# Redesigning a minibinder, mutation by mutation

Our target was an archaeal protein of the pyridoxamine 5'-phosphate oxidase family.

Target sequence: METGEEILNFFSNSCEAGKPLVWIATTYRGEPHVVPVCFVKPVGSDKVLIANNFVAKTVKNILRGSKVALGAVKFADGYVGYMLKGRAEVLESGELFESIKRLVEEKTKGKRKPVSAILVHIEKIYSLKPGVERKRIS

Starting minibinder: NNKDERFEKLMLQMLNMVMDFMSEGDNPKARAMLESMRAQLRKGKEEGVDPQMLGLFQFMVDSMEDELD

This is the structural model for those sequences.
């Protein structure tokens, strides 16, 4: 039914009515941290790119070696959701960073100006749909 | 349904304002908007908004406030 790319597209365009809400989780010294994110962009079938407009603690945790998890849930269904787990890196320059910076600035009319981006290398995907086995993007 | 849709739209509008303020570094205004969102959550509970929606937005408000802390 769903391809890896279709599942990753579920995470995009959040923070709009009728679209999923998305959070990113990290840890530092056993302390978890969770914050909402809006601008998530799939990169191929095994990565997502997240704009950093205001998630300084998340970025700090990643730079200190944290892995990440992303969860997403759609209000309209209440039962459709996914979790992504993986490793992350922080981008402050380059084509991927500039591409999501342009997207965010266009969509927000310049009200949000990303200072970096988080590139997540997806290792595992989980579905919240009952009866669906956990799947990996290979 | 119609009540839930209006509540969702309002909460997302307010959340986007919080994110705008945080992106600009105006944390006092972001905190003030989060408090306004908490008031709307209490009102939504009294008006019978879907408890799952209330819970998810409460979680968003709490996680954003923790980011500011």
């Amino acid at each position: 039914m769903e391809t890896g790319e279709e599942i990753l597209n579920f995470f995009s365009n959040s923070c709009e009515a009728g679209k999923p809400l998305v959070w990113i989780a990290t840890t530092y010294r056993g302390e978890p941290h969770v914050v909402p994110v809006c601008f998530v962009k799939p990169v191929g079938s095994d990565k997502v790119l997240i704009a950093n407009n205001f998630v300084a603690k998340t970025v700090k945790n990643i730079l200190r070696g944290s892995k990440v998890a992303l969860g997403a849930v759609k209000f309209a269904d209440g039962y459709v959701g996914y979790m992504l787990k993986g490793r992350a890196e922080v981008l402050e320059s380059g084509e991927l960073f500039e591409s999501i910076k342009r997207l965010v600035e266009e969509k927000t009319k310049g009200k949000r100006k990303p200072v970096s981006a988080i590139l997540v290398h997806i290792e595992k995907i989980y579905s919240l749909k009952p009866g669906v086995e956990r799947k990996r993007i290979s | 349904n119609n009540k839930d849709e209006r509540f969702e739209k309002l909460m997302l509008q307010m959340l986007n304002m919080v994110m705008d303020f945080m992106s600009e570094g105006d944390n006092p205004k972001a905190r003030a908007m989060l408090e306004s969102m908490r008031a709307q959550l209490r009102k939504g509970k009294e008006e019978g908004v879907d408890p799952q929606m209330l819970g998810l937005f409460q979680f968003m408000v709490d996680s954003m406030e923790d980011e500011l802390d």

Every structure you'll meet was predicted, and every outcome came from comparing computed interfaces rather than from measurement.

## 1. p.Asn16Ser

Judged against the starting sequence, our first working design, the p.Asn16Ser candidate's predicted hold on the target was looser. In the binder's first helix, Asn16 had hydrogen-bonded to target Arg112 and the backbone of target Cys15. Serine bonded only to the arginine, perhaps being too short to bridge both, and nearby binder residues lost packing too. We kept asparagine.

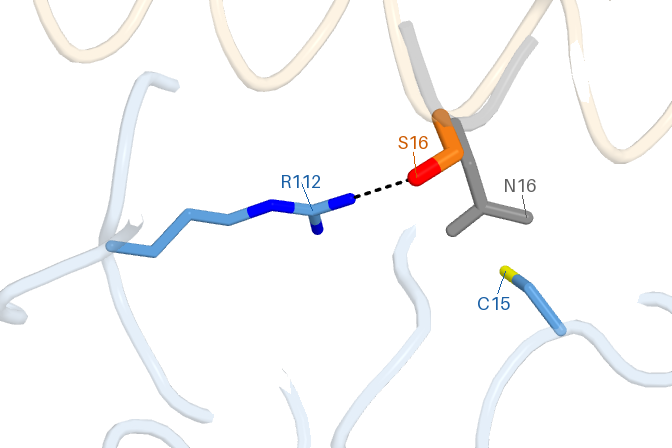
Here is p.Asn16Ser, with the old side chain in gray, the new one in orange, and target Cys15 and Arg112 in blue. Here and below, any dashes link polar atoms that lie close in one sampled model; a bond that most other predictions lack is treated as absent in the text.

## 2. p.Met19Tyr/p.Met22Trp/p.Met53Trp

The p.Met19Tyr/p.Met22Trp/p.Met53Trp candidate was predicted to be a weaker binder than the working design. Binder Tyr19 gained a hydrogen bond to the backbone of target Pro36 but gave up methionine's packing against target Cys15 and Phe54. The tryptophans kept the old target partners, Phe54 and Phe75. Rigid rings may have fitted less well than flexible methionines, though we couldn't blame any one of them.

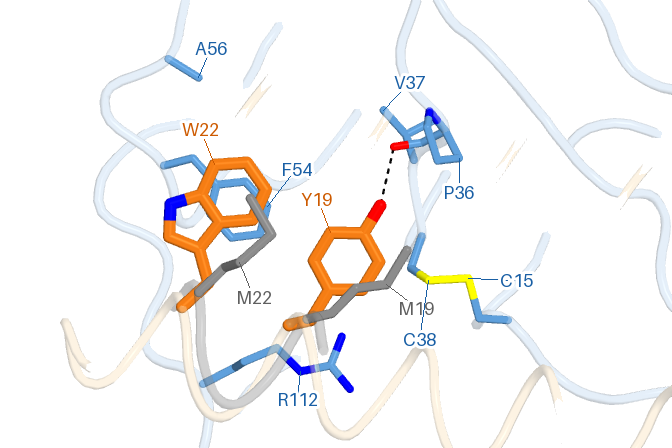
You see p.Met19Tyr/p.Met22Trp with target Cys15, Pro36, Cys38, Phe54 and Arg112.

## 3. p.Leu56Lys/p.Met60Pro/p.Asp69Glu

Here's the takeaway for p.Leu56Lys/p.Met60Pro/p.Asp69Glu: predicted binding held steady. In the binder's third helix, Lys56 left target Phe75 for target Leu21 and a hydrogen bond to the target's Lys19 backbone. Binder Pro60 kept target Trp23 but lost Leu21 and Pro36, while the binder's terminal Glu69 only grazed target Lys57. Gains may have offset losses, surprisingly so given that proline usually disrupts helices. Nothing was carried forward.

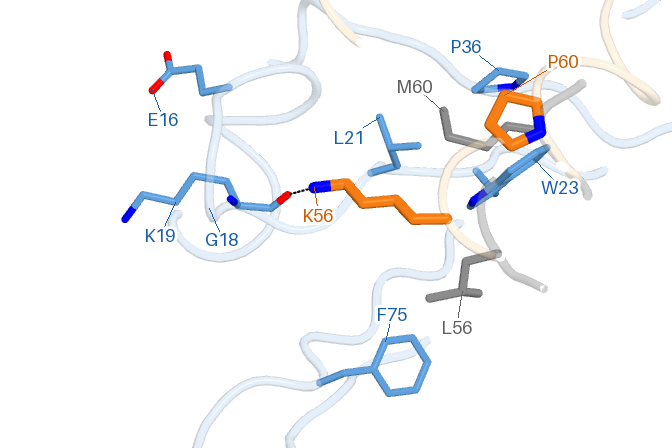
This view shows p.Leu56Lys/p.Met60Pro with target Lys19, Leu21, Trp23, Pro36 and Phe75.

## 4. p.Lys3Leu

For p.Lys3Leu, the model returned essentially unaltered binding. Neither lysine nor leucine made lasting contact with the target from this spot early in the binder's first helix, which probably explains why swapping a charge for a hydrocarbon mattered so little. Lysine stayed.

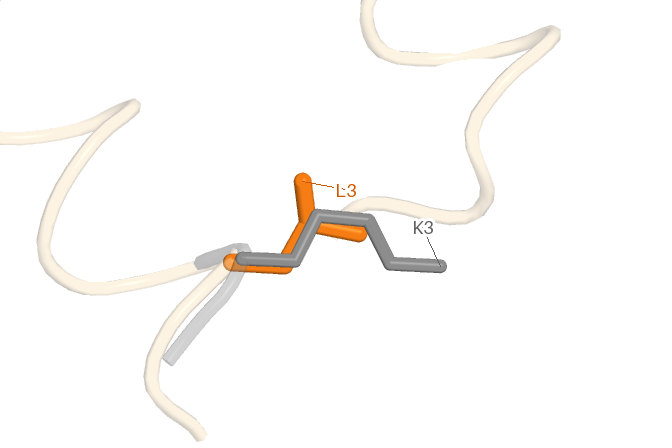
Here is p.Lys3Leu, with no target residue near enough to draw.

## 5. p.Asn16Ile/p.Phe57Tyr

Relative to the working design, p.Asn16Ile/p.Phe57Tyr weakened the predicted association. Binder Ile16 rested against target Cys15, but asparagine's hydrogen bonds to that residue and target Arg112 were gone. Binder Tyr57 left target Phe75 and merely brushed target Leu21. Either loss could have been responsible, and we kept neither mutation.

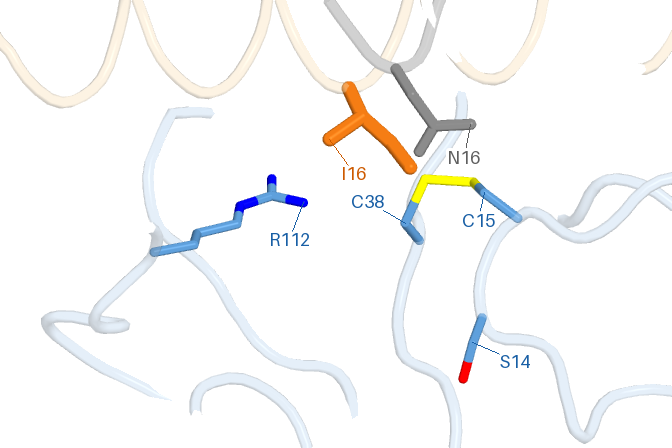
We're looking at p.Asn16Ile with target Ser14, Cys15, Cys38 and Arg112.

## 6. p.Asn1Ser

From what the model said, p.Asn1Ser likely had no effect on binding. The binder's very first residue sat in a loop and had no settled partner on the target before or after, so the working design stood.

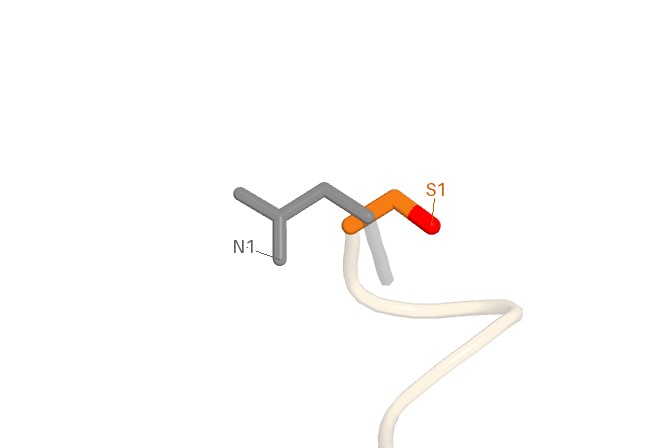
This is p.Asn1Ser, too far from the target for any of its residues to appear.

## 7. p.Glu67Tyr

Judged against the working design, the p.Glu67Tyr candidate's modelled hold was neither firmer nor looser. Late in the binder's third helix, Glu67 had hydrogen-bonded to target His33 and the backbone of target Ala56 and Lys57. Tyrosine instead leaned on the histidine and bonded to the target backbone from Phe54 to Ala56. Binder Asp66 and Asp69 lost their hydrogen bonds, so this looked like an even trade, and glutamate stayed.

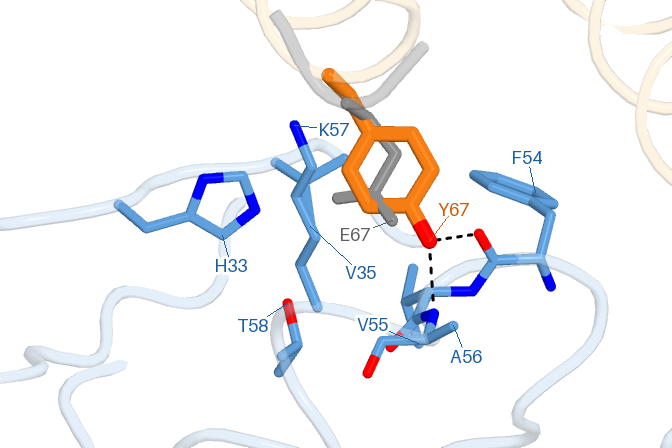
You see p.Glu67Tyr with target His33, Val35 and the stretch from Phe54 to Thr58.

## 8. p.Glu8Thr

The p.Glu8Thr candidate was computed to be a weaker binder than the working design. From the first helix, binder Glu8 had lain against target Ala17 and Phe75 and hydrogen-bonded to the backbone of target Gly18. Threonine held none of these contacts, suggesting that reaching these target loops took a longer side chain. We kept glutamate.

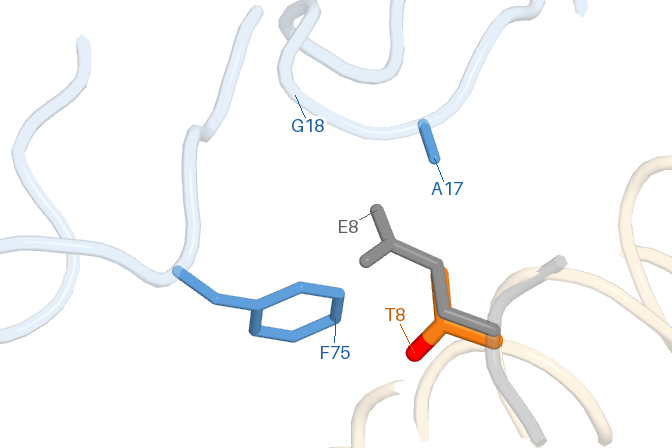
Here is p.Glu8Thr with target Ala17, Gly18 and Phe75.

## 9. p.Met60Ile/p.Ser63Val

The takeaway for p.Met60Ile/p.Ser63Val was that predicted binding deteriorated sharply. In the third helix, binder Met60 had nestled against target Leu21, Trp23 and Pro36, and binder Ser63 against target Val34. The candidate couldn't be placed reliably on the target, so there were no new contacts to explain the drop. We set it aside.

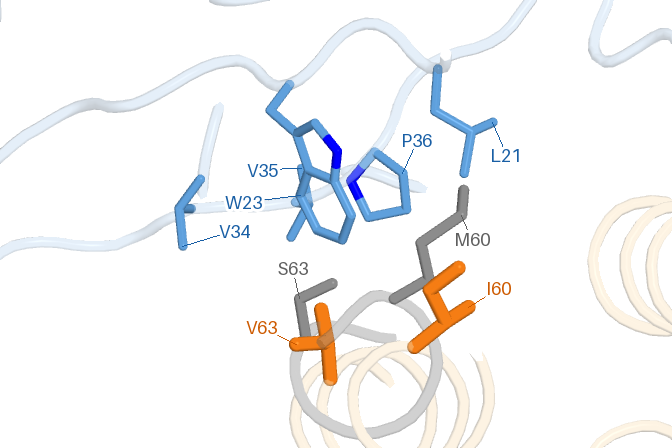
This view shows p.Met60Ile/p.Ser63Val with target Leu21, Trp23, Val34 and Pro36.

## 10. p.Glu8Arg/p.Asn16Glu/p.Leu56Tyr

For p.Glu8Arg/p.Asn16Glu/p.Leu56Tyr, the model returned severely impaired binding. Binder Glu8 and Asn16 had both hydrogen-bonded to the target backbone, and binder Leu56 had touched target Phe75. A reversed charge, a lost amide donor and a bulkier ring were all plausible causes, but no trustworthy arrangement of the complex emerged to tell us more. None was kept.

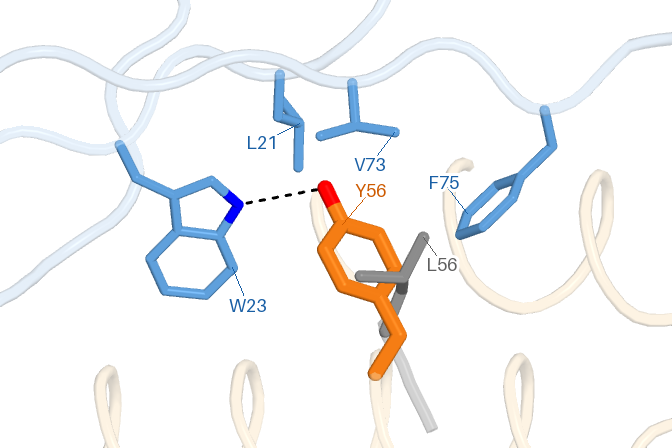
We're looking at p.Leu56Tyr with target Leu21, Trp23, Val73 and Phe75.

## 11. p.Ser63Thr

Relative to the working design, p.Ser63Thr strengthened the predicted association. Binder Ser63 had touched only target Val34. Threonine kept that contact, added packing against target Trp23 and Pro36, and hydrogen-bonded to the tryptophan. Think of threonine as serine plus a methyl group: it probably filled more of this hydrophobic patch while retaining a hydroxyl, which the earlier valine lacked. This became our working design.

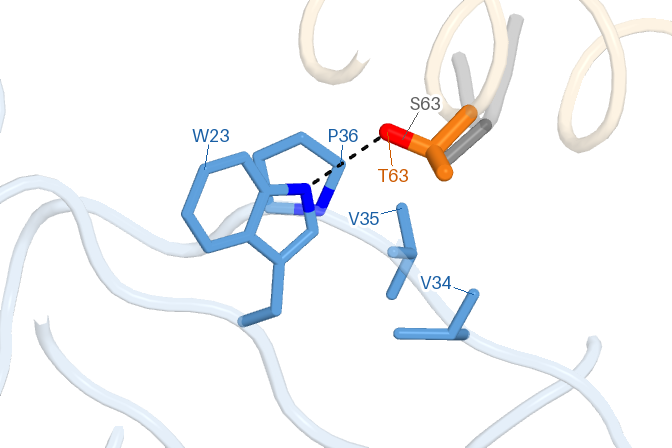
Here is p.Ser63Thr with target Trp23, Val34, Val35 and Pro36.

## 12. p.Glu8Tyr/p.Met22Ile/p.Glu67Lys

From what the model said, p.Glu8Tyr/p.Met22Ile/p.Glu67Lys likely diminished binding a great deal. The binder's glutamates had hydrogen-bonded to target Gly18 and His33, and its Met22 had rested on target Phe54. Lysine near target Lys57 might have been repelled, but the binder's placement was too uncertain to check that. We kept the working design.

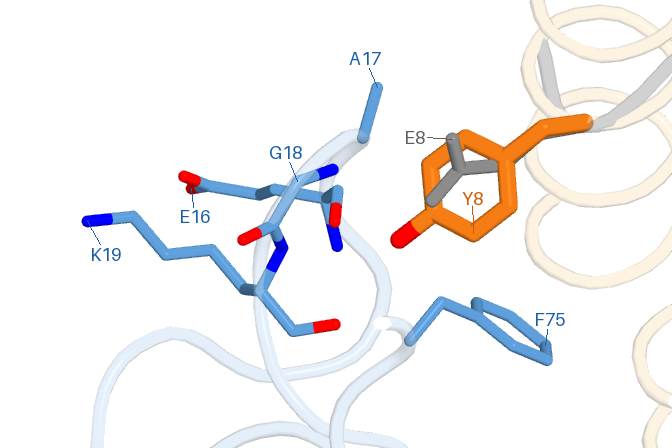
You see p.Glu8Tyr, laid onto the earlier design's pose, with target Ala17, Gly18 and Phe75.

## 13. p.Met22Phe/p.Leu56Ile/p.Phe57Tyr

Judged against the working design, the p.Met22Phe/p.Leu56Ile/p.Phe57Tyr candidate's predicted hold was far looser. Binder Phe22 still met target Phe54, and binder Ile56 kept target Phe75 while adding Leu21. Binder Tyr57 again lost target Phe75, and binder Thr63 slipped off target Pro36. That cast suspicion on the tyrosine, though these modest shifts didn't fully explain so large a drop. Nothing was adopted.

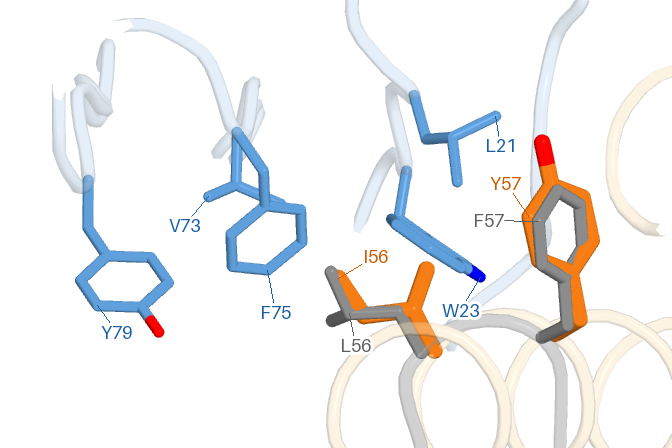
This view shows p.Leu56Ile/p.Phe57Tyr with target Leu21, Trp23, Val73, Phe75 and Tyr79.

## 14. p.Met19Leu/p.Ser23Gln/p.Gln52Leu

The p.Met19Leu/p.Ser23Gln/p.Gln52Leu candidate was predicted to be a stronger binder than the working design. In the first helix, binder Gln23 kept serine's contact with target Arg112 and added a hydrogen bond to the backbone of target Lys113. Binder Leu19 retained target Phe54 and Arg112 but let go of Cys15 and Cys38. In the third helix, binder Leu52 lay against target Tyr79 without glutamine's hydrogen bond. The longer reach of Gln23 may have helped, but the credit belonged to the set, and all three went forward.

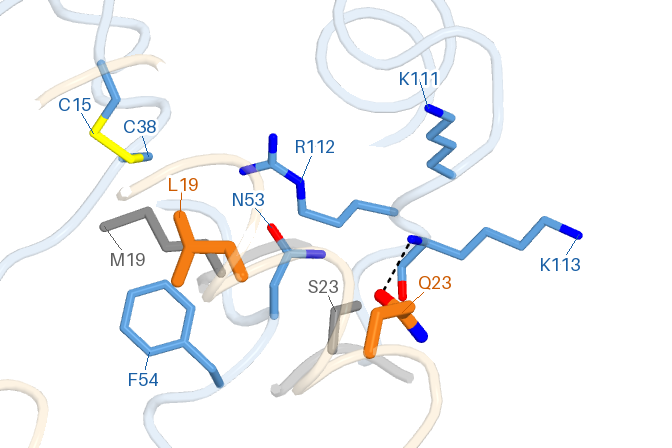
Here is p.Met19Leu/p.Ser23Gln with target Cys15, Cys38, Phe54, Arg112 and Lys113.

## 15. p.Leu15Phe/p.Glu67Asp

Here's the takeaway for p.Leu15Phe/p.Glu67Asp: predicted binding improved. In the first helix, binder Leu15 had touched only target Cys15, whereas phenylalanine also reached target Pro36 and Cys38, plausibly covering that nonpolar surface better. Binder Asp67 kept the hydrogen bond to target His33 and used its own backbone to bond to target Lys57. Binder Gln23 also gained a hydrogen bond to target Asn53. We couldn't separate the mutations' effects, and both joined the working design.

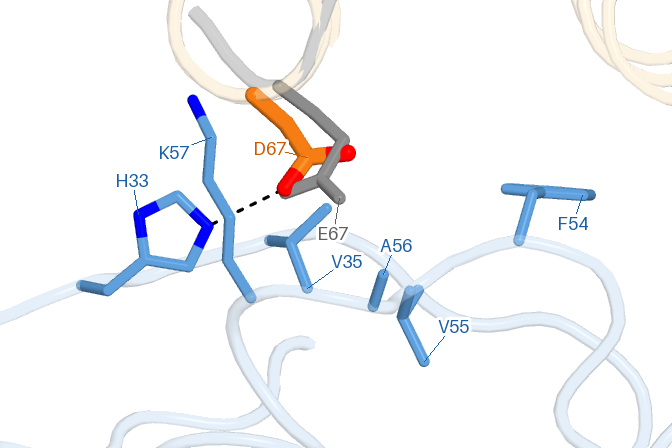
We're looking at p.Glu67Asp with target His33, Val35 and Lys57.

## 16. p.Phe15Tyr/p.Leu52Phe/p.Leu56Glu

For p.Phe15Tyr/p.Leu52Phe/p.Leu56Glu, the model returned greatly impaired binding. Binder Leu56 had been sitting among target Val73, Phe75 and Tyr79, where burying a charge would presumably be costly. The added hydroxyl at binder position 15, or the larger ring at 52 beside target Tyr79, could also have hurt. Without a dependable structure these remained guesses, and we kept none of the mutations.

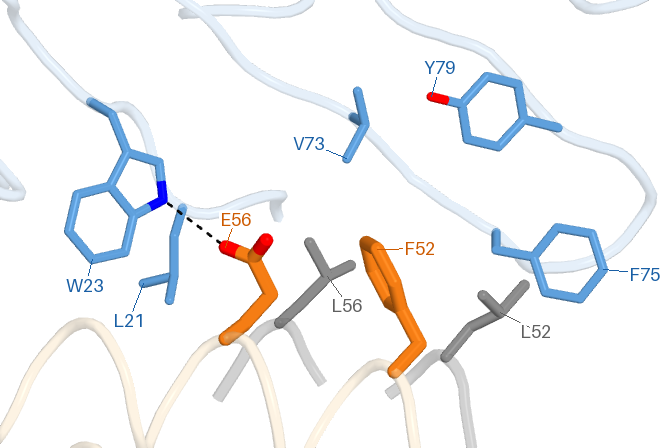
You see p.Leu52Phe/p.Leu56Glu with target Val73, Phe75 and Tyr79.

## 17. p.Met53Gln/p.Phe59Asn/p.Thr63Ser

Relative to the working design, p.Met53Gln/p.Phe59Asn/p.Thr63Ser greatly weakened the modelled association. Binder Gln53 still met target Phe75. But where binder Phe59 and Thr63 had pressed against target Trp23, their smaller, more polar replacements hardly reached it, and the hydrogen bond to it was gone. Uncovering that tryptophan seemed the likeliest cause. The working design stood.

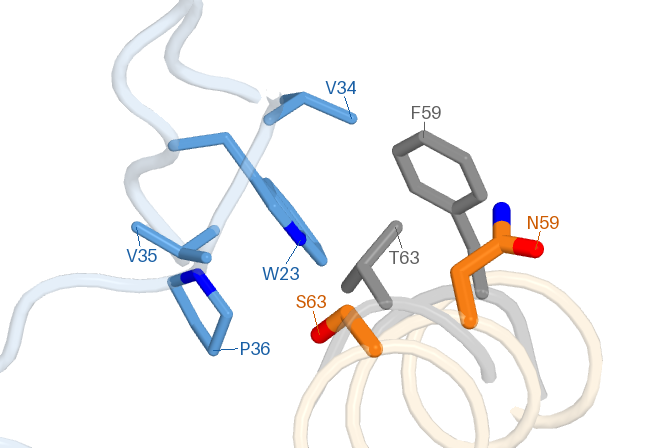
This view shows p.Phe59Asn/p.Thr63Ser with target Trp23, Val34, Val35 and Pro36.

## 18. p.Asp50Tyr/p.Phe59Trp

From what the model said, p.Asp50Tyr/p.Phe59Trp likely diminished binding by a wide margin. From a binder loop, Asp50 had touched and hydrogen-bonded to target Tyr79. Tyrosine moved to target Phe75 instead, and binder Leu56 lost target Tyr79 as well. Binder Trp59 still met target Trp23, so the contacts pointed toward the loop mutation, without isolating it. We kept neither.

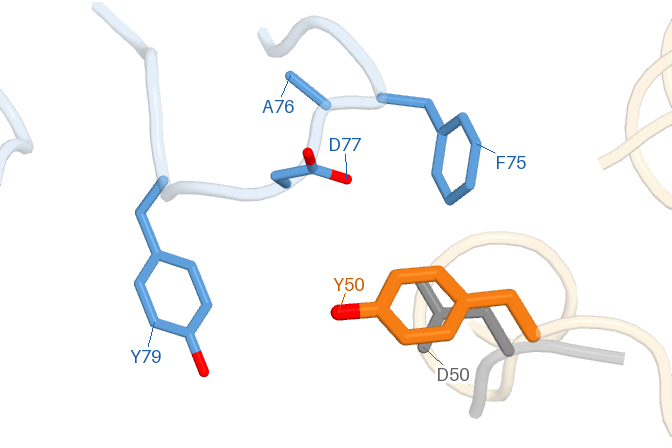
Here is p.Asp50Tyr with target Phe75, Ala76, Asp77 and Tyr79.

## 19. p.Phe57Leu

Judged against the working design, the p.Phe57Leu candidate's predicted hold was about the same. Binder Leu57 kept target Phe75, although both it and binder Met60 lost target Leu21. Recall that tyrosine here had lost target Phe75 in both its candidates, which suggested that this was the partner that mattered more. Phenylalanine stayed.

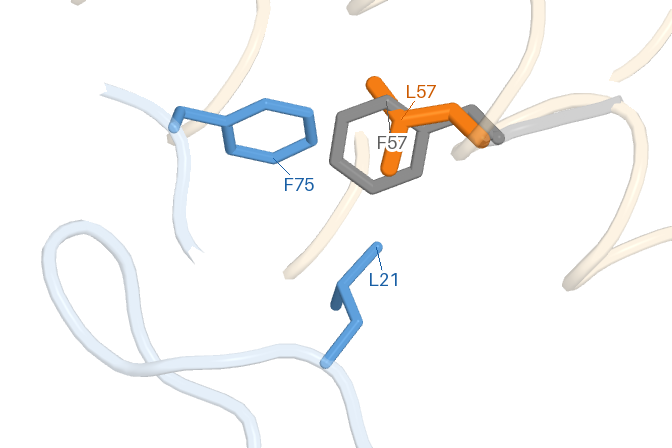
We're looking at p.Phe57Leu with target Leu21 and Phe75.

## The final design and its lessons

The best design overall was candidate 15, carrying p.Leu15Phe/p.Met19Leu/p.Ser23Gln/p.Gln52Leu/p.Ser63Thr/p.Glu67Asp. Its interface was modelled with confidence, and its predicted binding was far better than at the start.

Final sequence: NNKDERFEKLMLQMFNMVLDFMQEGDNPKARAMLESMRAQLRKGKEEGVDPLMLGLFQFMVDTMEDDLD

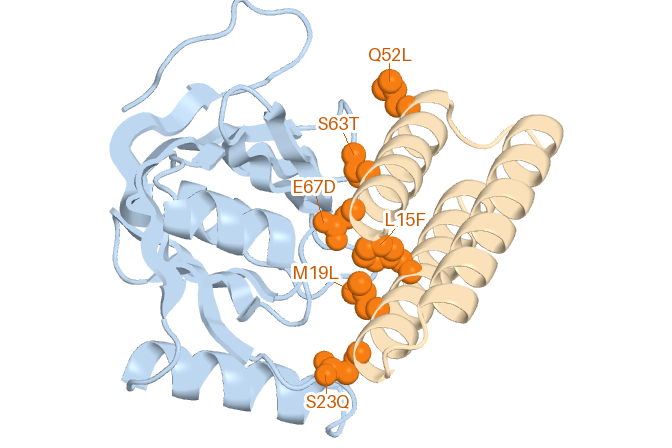
Here is the whole final complex, with the target in pale blue, the binder in pale orange, and side chains that differ from the start as orange spheres.

So what did this target want? Along the binder's first helix, the predictions favored polar side chains long enough to reach the target's loops: Glu8 to target Gly18, Asn16 to target Cys15 and Arg112, and Gln23 to target Asn53 and Lys113. Beside them, the binder's nonpolar Phe15, Leu19 and Met22 covered target Cys15, Pro36, Cys38 and Phe54. Binder Leu12 added packing and binder Asp20 formed a salt bridge with target Arg112, though neither was varied.

Along the third helix, they favored hydrophobic side chains at binder positions 52, 53, 56, 57, 59 and 60, facing the target surface around Leu21, Trp23, Phe75 and Tyr79. Binder Thr63, which combined packing with a hydrogen bond to target Trp23, gave the only gain traced to a single mutation. At either end, binder Asp50 and Asp67 bonded to target Tyr79 and His33, although position 67 also tolerated tyrosine.

As for what to avoid, the predictions argued most directly against shortening binder Glu8 or Asn16. Less certainly, because these mutations came in groups, they disfavored tyrosine at binder position 50 or 57, glutamate at 56, lysine at 67, valine at 63, and small polar residues in place of those covering target Trp23. Mutations at the binder's amino terminus, which made no lasting contact with the target, brought no predicted benefit.